Substitutions in a minibinder designed against ribosomal protein uL16

The starting design was a 78-residue minibinder that laid two helices and their connecting loop against large ribosomal subunit protein uL16. All structures and binding outcomes described here were predicted by computer, and none was measured.

Target sequence: MLSPKRTKFRKQHKGRIHGPAKAGTSLNFGAYGLKAMEPERLNAREIEAARRAITRHMKRAGRVWIRIFPDVPVSKKPAEVRMGSGKGAPEFWVAKVKPGRILFEIDGVDLETAKEAMRLGQAKLSINTKFIARTV

Starting binder sequence: MSLLERHVTAFLDDFLGDDPEFEDEWDIEDFGESLRLFVEAFVRRQGASEAELRGYLARAAERFEAFARRKREELRAQ

Here is the predicted structure of the unmutated complex.
């Protein structure tokens, strides 16, 4: 009876994000970036945790830009919604991310610092990412 | 309550309710700037007027000030 562990519905949620990103796929601000390599819904806490990890590693040196914002509200009803529940308020927010979308940009630090900062930021996220550097 | 107001209220509750750890006051203020940017980006995307945006940013600032005061107290207790 209580055996939902065998369902794969969580993977199916990611399937609603179709195709590669068409906007926000190149560096606009910094020399280095962190690019999403798979589709996902990133919540505000994930994005902020990644931002803080990046900023802390850079020890406030340089600059950090957030290129993705959690602008899709999600209602987090703990069980399937009963008909009489009414519409619940959103409990958290997500950004819908497509592969190729730039998540963060940084500048004002050397390459080795930038790589490690972005690695620590990626560790806070639930998706594979790619470190990129501006082509001169 | 409008849908936008519900969404902004829920966002503030979610973002501030996670209660992260901070290393110093700079870290607290940096967190507040992030909150402001998220609220601004969302409210502008919904097509709000400049007056509505100012109202939501003021609410976010009020909520953040209460949060920040508590977090500063926690830092001093370390």

From the binder's first helix, His7, Phe11 and Phe15 covered target Pro73, Trp93, Ala44 and Glu48. From the second, Phe38 rested among target Ile47, Ile66, Phe69 and Pro70, and Phe42 against Asp71 and Trp93. Acidic binder residues in and around the loop faced target Arg45, Arg52, Arg56 and Arg60. Each mutant was made from, and compared with, the best design so far, termed the incumbent.

The first mutant combined His7 to Ile, Phe11 to Tyr and Ser34 to Ile, and was expected to be a much weaker binder. His7 and Phe11 had both lain against target Trp93, while Ser34, in the second helix, had hydrogen-bonded to target Glu48. Isoleucine cannot make that side-chain bond, but the mutant could not be placed reliably and no single substitution could be blamed.

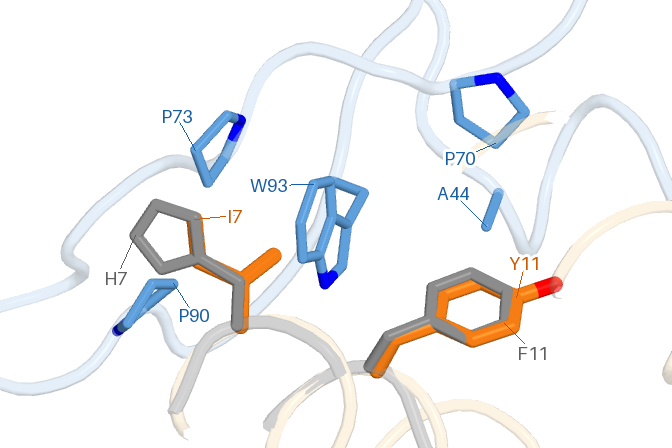
Phe11 to Tyr and His7 to Ile, overlaid on the earlier pose near target Ala44, Pro73 and Trp93, with old side chains gray, new ones orange and target residues blue. The close-ups each come from a single predicted structure, whose polar contacts are dashed; the discussion ignores those that don't recur across predictions.

Changing Asp27 to Asn, early in the second helix, was predicted to impair binding. The aspartate had formed salt bridges with target Arg52 and Arg56, whereas the mutant had no dependable binding geometry. Asparagine is similar in size but neutral, which suggested that the charge mattered.

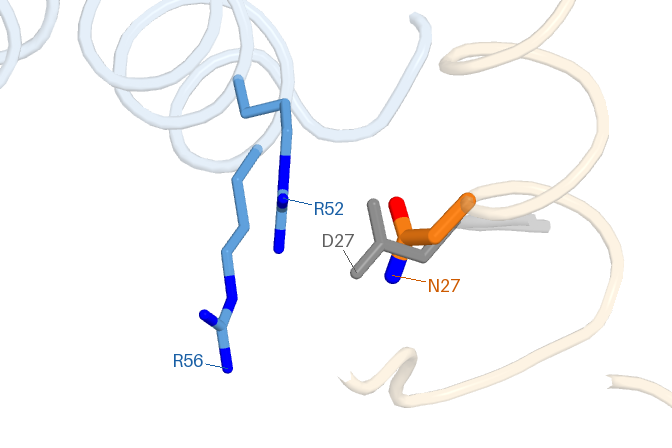
Asp27 to Asn beside target Arg52 and Arg56.

Ser34 to Thr was predicted to boost binding greatly. Threonine kept the hydrogen bond to target Glu48 and added one to Arg51. Nearby, binder Leu37, Phe38 and Phe42 gained packing against target Phe69, Ala44 and Pro73, respectively, although binder His7, Glu21 and Trp26 gave up some contact. The added methyl group may have oriented the hydroxyl and helped seat the second helix. This mutant became the incumbent.

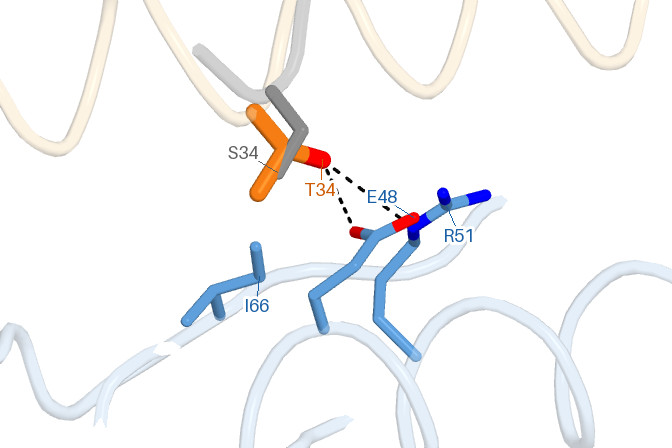
Ser34 to Thr with target Glu48, Arg51 and Ile66.

For His7 to Tyr, Phe11 to Met and Phe15 to Tyr together, the predicted effect was strongly negative. His7 had only grazed the target, but both phenylalanines had covered target Ala44, with Phe11 also meeting Trp93 and Phe15 meeting Glu48. Disturbed first-helix packing was a plausible cause, though no trustworthy complex emerged to show it.

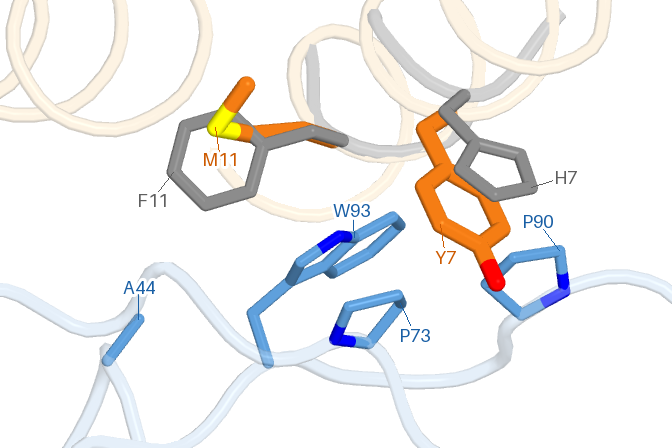
His7 to Tyr and Phe11 to Met, overlaid on the earlier pose near target Ala44, Pro73 and Trp93.

On its own, His7 to Tyr was computed to be unfavorable. Where histidine had brushed target Pro73 and Trp93, the larger ring packed against Pro73, Ala89 and Pro90. The added contact did not explain the decline.

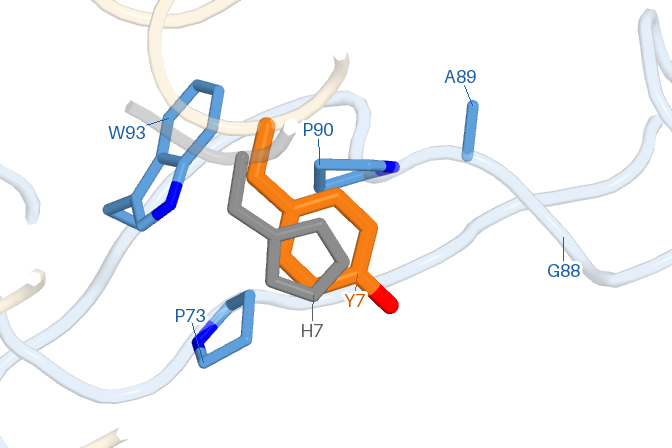
His7 to Tyr among target Pro73, Ala89, Pro90 and Trp93.

Phe38 to Met was predicted to diminish binding sharply. The ring had occupied a nonpolar patch formed by target Ala44, Ile47, Ile66, Phe69 and Pro70, and without it the binder's placement was uncertain. A slender, flexible methionine probably could not replace that broad, rigid surface.

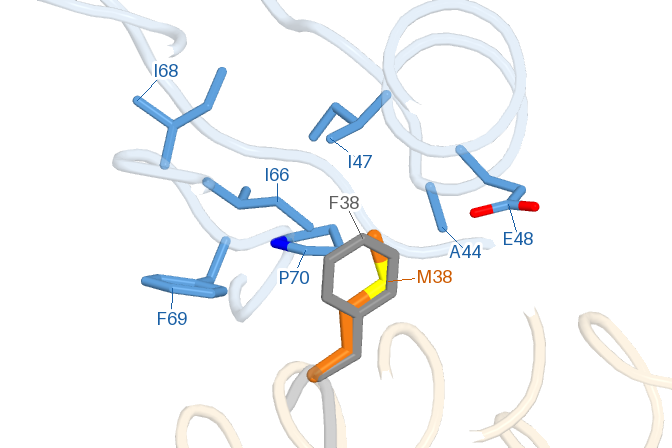
Phe38 to Met, overlaid on the earlier pose near target Ala44, Ile47, Ile66, Phe69 and Pro70.

In the loop, Phe22 to Tyr gave a mutant expected to be a weaker binder. Both rings made only glancing contact with target Arg56, so the interface offered no clear reason why the added hydroxyl was disfavored.

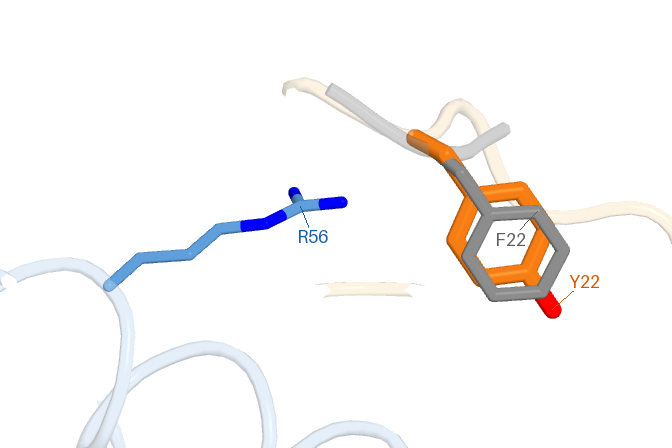
Phe22 to Tyr near target Arg56.

His7 to Asp left predicted binding essentially unchanged. Aspartate lay against target Pro90 instead of skimming Pro73 and Trp93, suggesting that histidine's light contacts contributed little at this stage. The incumbent was retained.

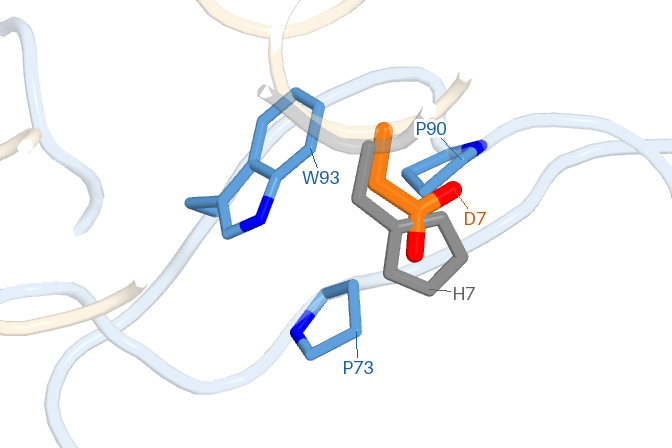
His7 to Asp with target Pro73, Pro90 and Trp93.

The binder substitutions Asp14 to Trp, Ala41 to Trp and Arg45 to Thr were jointly computed to be highly unfavorable. Trp14 spread over target residues 43 to 45 and 91 to 93 but lost the aspartate's salt bridge to target Arg45. Trp41 reached target Asp71 as well as Phe69, while Thr45 gave up the salt bridge to Asp71 and found no lasting partner. The extra bulk may have failed to compensate for the lost charge pairs.

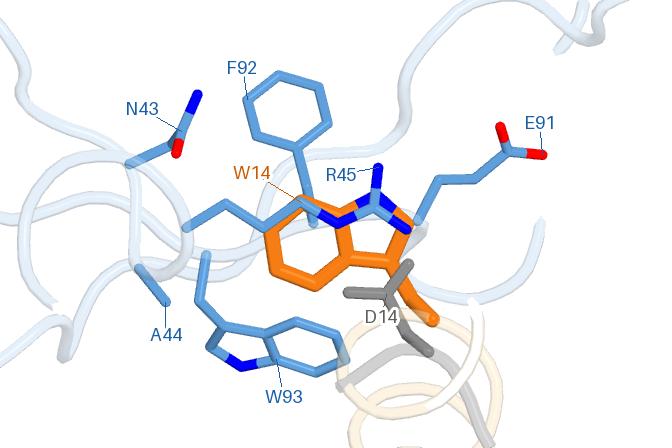
Asp14 to Trp with target Asn43, Ala44, Arg45, Glu91, Phe92 and Trp93.

The predicted effect of Asp14 to Glu, in the first helix, was positive. Glutamate preserved the salt bridge and backbone hydrogen bond with target Arg45 and also packed against it, while binder Val8 gained contact with target Trp93. The extra methylene apparently added packing without sacrificing charge. Glu14 was carried forward alongside Thr34.

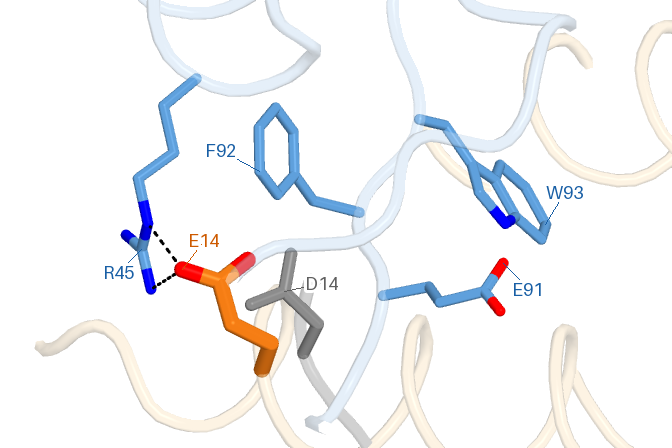
Asp14 to Glu with target Arg45, Glu91, Phe92 and Trp93.

Combining Phe15 to Trp, Asp24 to Glu and Phe38 to Trp was predicted to impair binding severely. Both phenylalanines had adjoined target Ala44, and Asp24 in the loop had paired with target Arg60. No reliable arrangement was found for the mutant. The larger indoles may have crowded the interface, although their effect was not separated from the loop change.

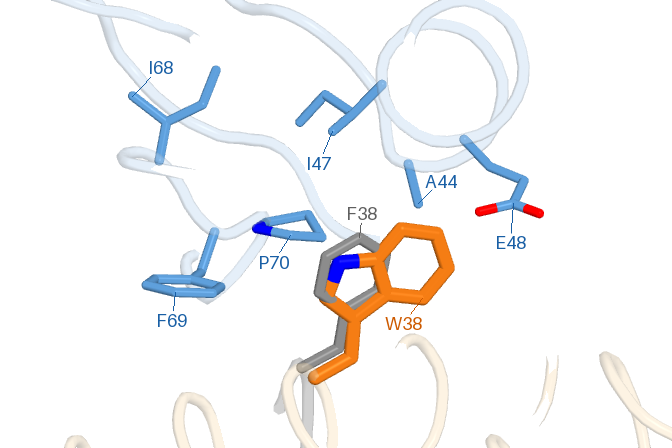
Phe38 to Trp near target Ala44, Ile47, Phe69 and Pro70.

A mutant bearing Phe15 to Leu, Asp18 to Asn and Phe38 to Leu was expected to be a far weaker binder. It shrank the side chains next to target Ala44 and neutralized the aspartate that had paired with target Arg45. With its position on the target unresolved, lost packing, lost charge or both could have been responsible.

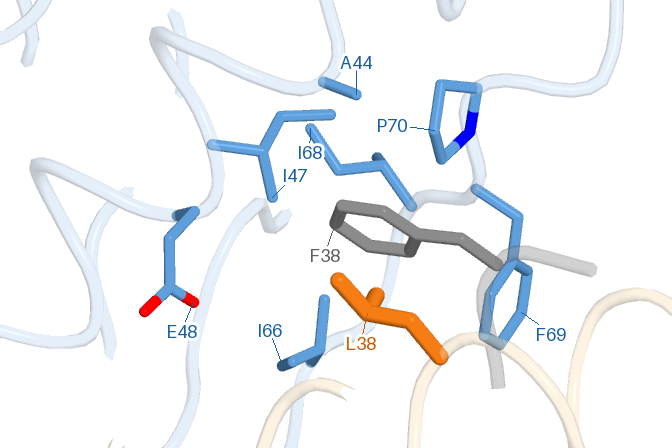
Phe38 to Leu near target Ala44, Ile47, Phe69 and Pro70.

Arg6 to Leu, Glu21 to Ser and Phe31 to Tyr together had a negative predicted effect. Position 6 still had no steady partner, Ser21 made backbone hydrogen bonds to target Arg52 as well as Arg56, and Tyr31 lay on target Glu48 as phenylalanine had. Contacts along the first helix shifted, with binder His7 losing a hydrogen bond to target Glu91, but no single cause stood out.

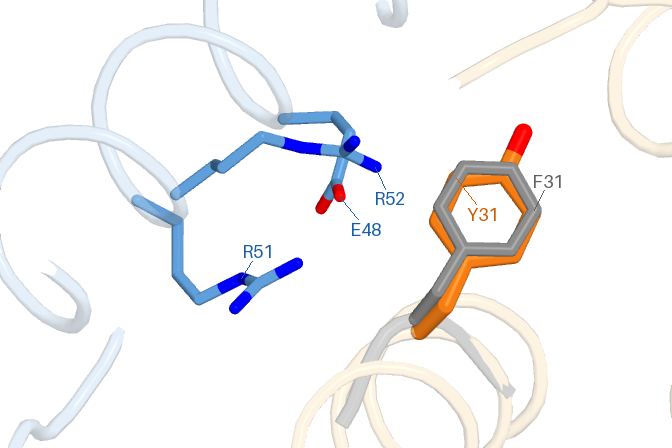
Phe31 to Tyr with target Glu48, Arg51 and Arg52.

Introducing Phe11 to Val, Asp30 to Tyr and Phe38 to Trp was predicted to diminish binding greatly. These substitutions removed the ring lying on target Ala44 and Trp93, eliminated a charge paired with target Arg60, and enlarged the residue in the nonpolar patch. Any of them might have contributed, and the mutant's own contacts could not be assigned with confidence.

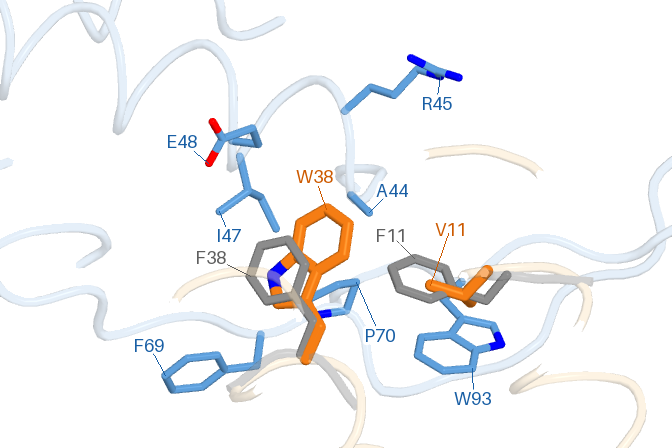
Phe38 to Trp and Phe11 to Val, overlaid on the earlier pose near target Ala44, Ile47, Phe69 and Trp93.

Asp27 to Glu was computed to be roughly neutral. The longer side chain kept the salt bridge to target Arg56 and added packing against it. Taken with the asparagine result, this suggested that charge mattered more than length here. The incumbent kept Asp27.

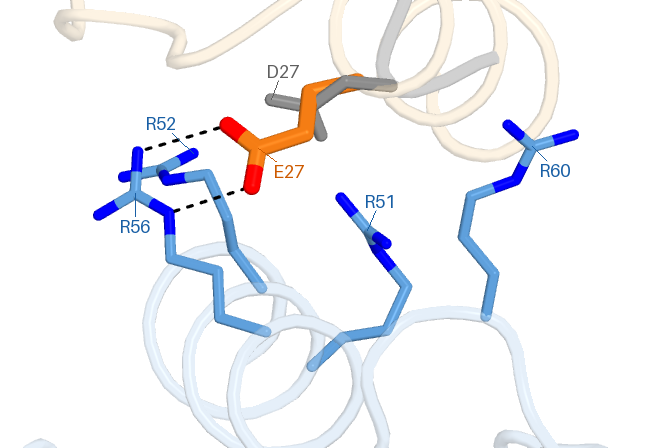
Asp27 to Glu among target Arg51, Arg52, Arg56 and Arg60.

The combination of Ala10 to Ser, Asp27 to Glu and Phe42 to Met was predicted to improve binding. Ser10, like alanine, only skirted target Glu91, and Glu27 again paired with and lay along Arg56. Met42 kept contact with target Trp93 but exchanged Asp71 and Pro73 for Pro70. Binder His7 gained packing and a backbone hydrogen bond with target Trp93, and Thr34 settled against target Arg51, although Glu14 lost its salt bridge. Flexible methionine may have let the helices fit more closely, but it was never tested alone. All three substitutions entered the incumbent.

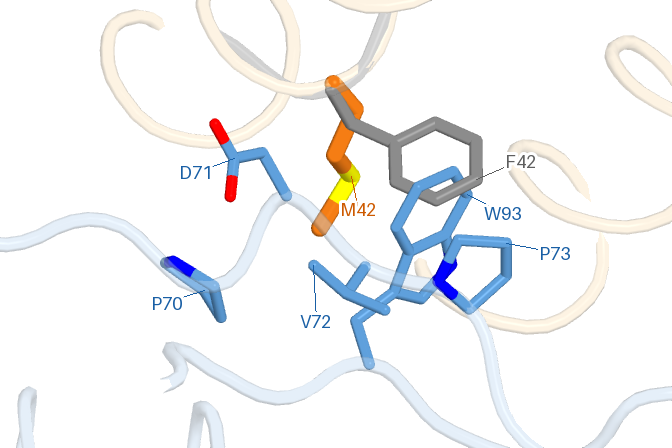
Phe42 to Met with target Pro70, Asp71, Pro73 and Trp93.

Gln46 to Tyr, further along the second helix, was computed to be unfavorable. Glutamine had lightly touched target Asp71 and Pro73, whereas tyrosine leaned on Trp93. Binder Arg45 lost its packing against target Val72, but other contacts were gained, leaving the cause unclear.

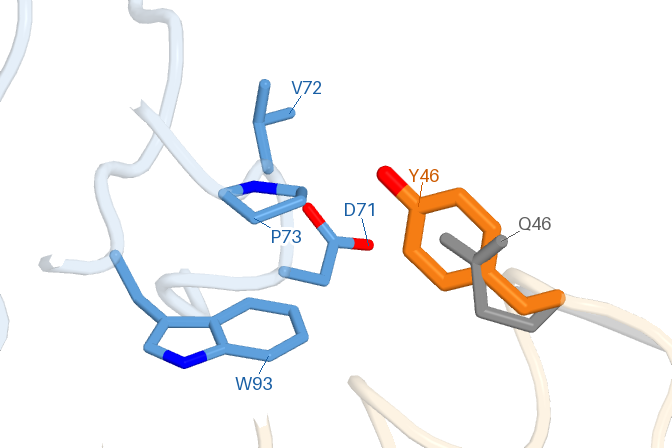
Gln46 to Tyr with target Asp71, Val72, Pro73 and Trp93.

With Arg6 to Ser, Phe22 to Arg and Phe38 to Tyr, the predicted effect was strongly negative. Position 6 remained unengaged. Arg22, replacing a ring that had hardly met the target, formed a salt bridge with target Glu48 but brought positive charge close to Arg52. Tyr38 kept target Phe69 and Pro70 and reached Ile66, yet lost Ala44 and Ile47. Charge repulsion and a hydroxyl in the nonpolar patch were both plausible penalties.

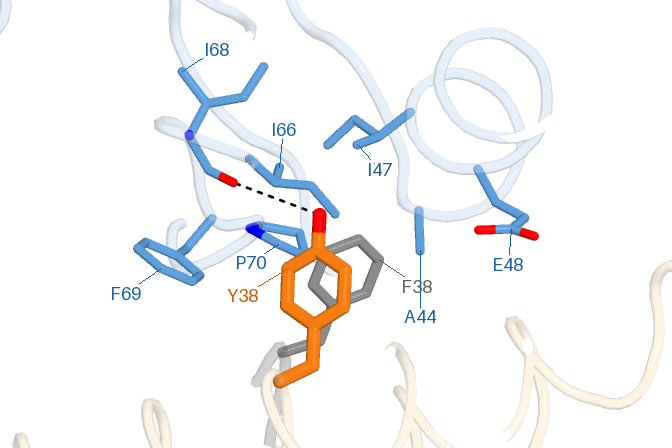
Phe38 to Tyr near target Ala44, Ile47, Ile66, Phe69 and Pro70.

The best design overall carried Ala10 to Ser, Asp14 to Glu, Asp27 to Glu, Ser34 to Thr and Phe42 to Met. It was expected to be a much stronger binder than the starting design, and its interface was modelled with confidence.

Final binder sequence: MSLLERHVTSFLDEFLGDDPEFEDEWEIEDFGETLRLFVEAMVRRQGASEAELRGYLARAAERFEAFARRKREELRAQ

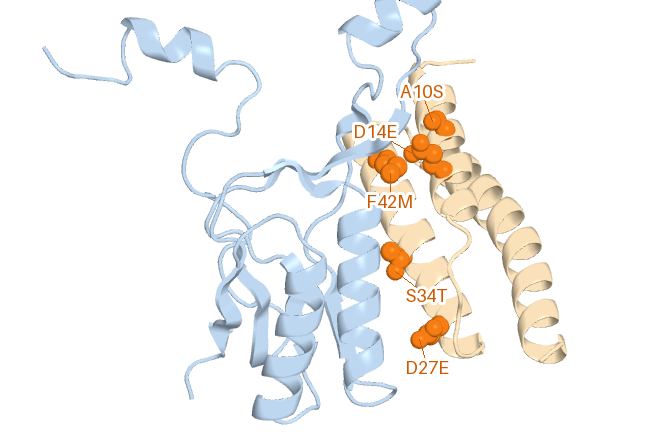
The whole final complex, with the target pale blue, the binder pale orange and side chains that differ from the start as orange spheres.

Taken together, the predictions favored a binder that covered the target's nonpolar surface with well-fitted side chains and met its arginines with acids. Binder Phe38 was central, lying on target Ala44, Ile47, Phe69 and Pro70. Every mutant that replaced it fared much worse, although only methionine was tested alone. Binder Phe11 and Phe15 extended the packing and appeared best retained, on evidence from combined substitutions only. Binder Leu37 and Ala41 flanked target Phe69, and methionine suited position 42 as part of a combination.

Among polar binder positions, the predictions favored threonine at 34, within hydrogen-bonding reach of target Arg51, glutamate at 14, and either acid at 27, facing target Arg56. The best design also kept salt bridges from binder Asp18, Glu23 and Arg45 to target Arg45, Arg56 and Asp71, respectively. The predictions argued against neutralizing paired charges and against tyrosine at binder positions 7, 22 and 46. Larger rings often touched more of the target without improving predicted binding, whereas the single substitutions that helped each added just one carbon and preserved the original polar group.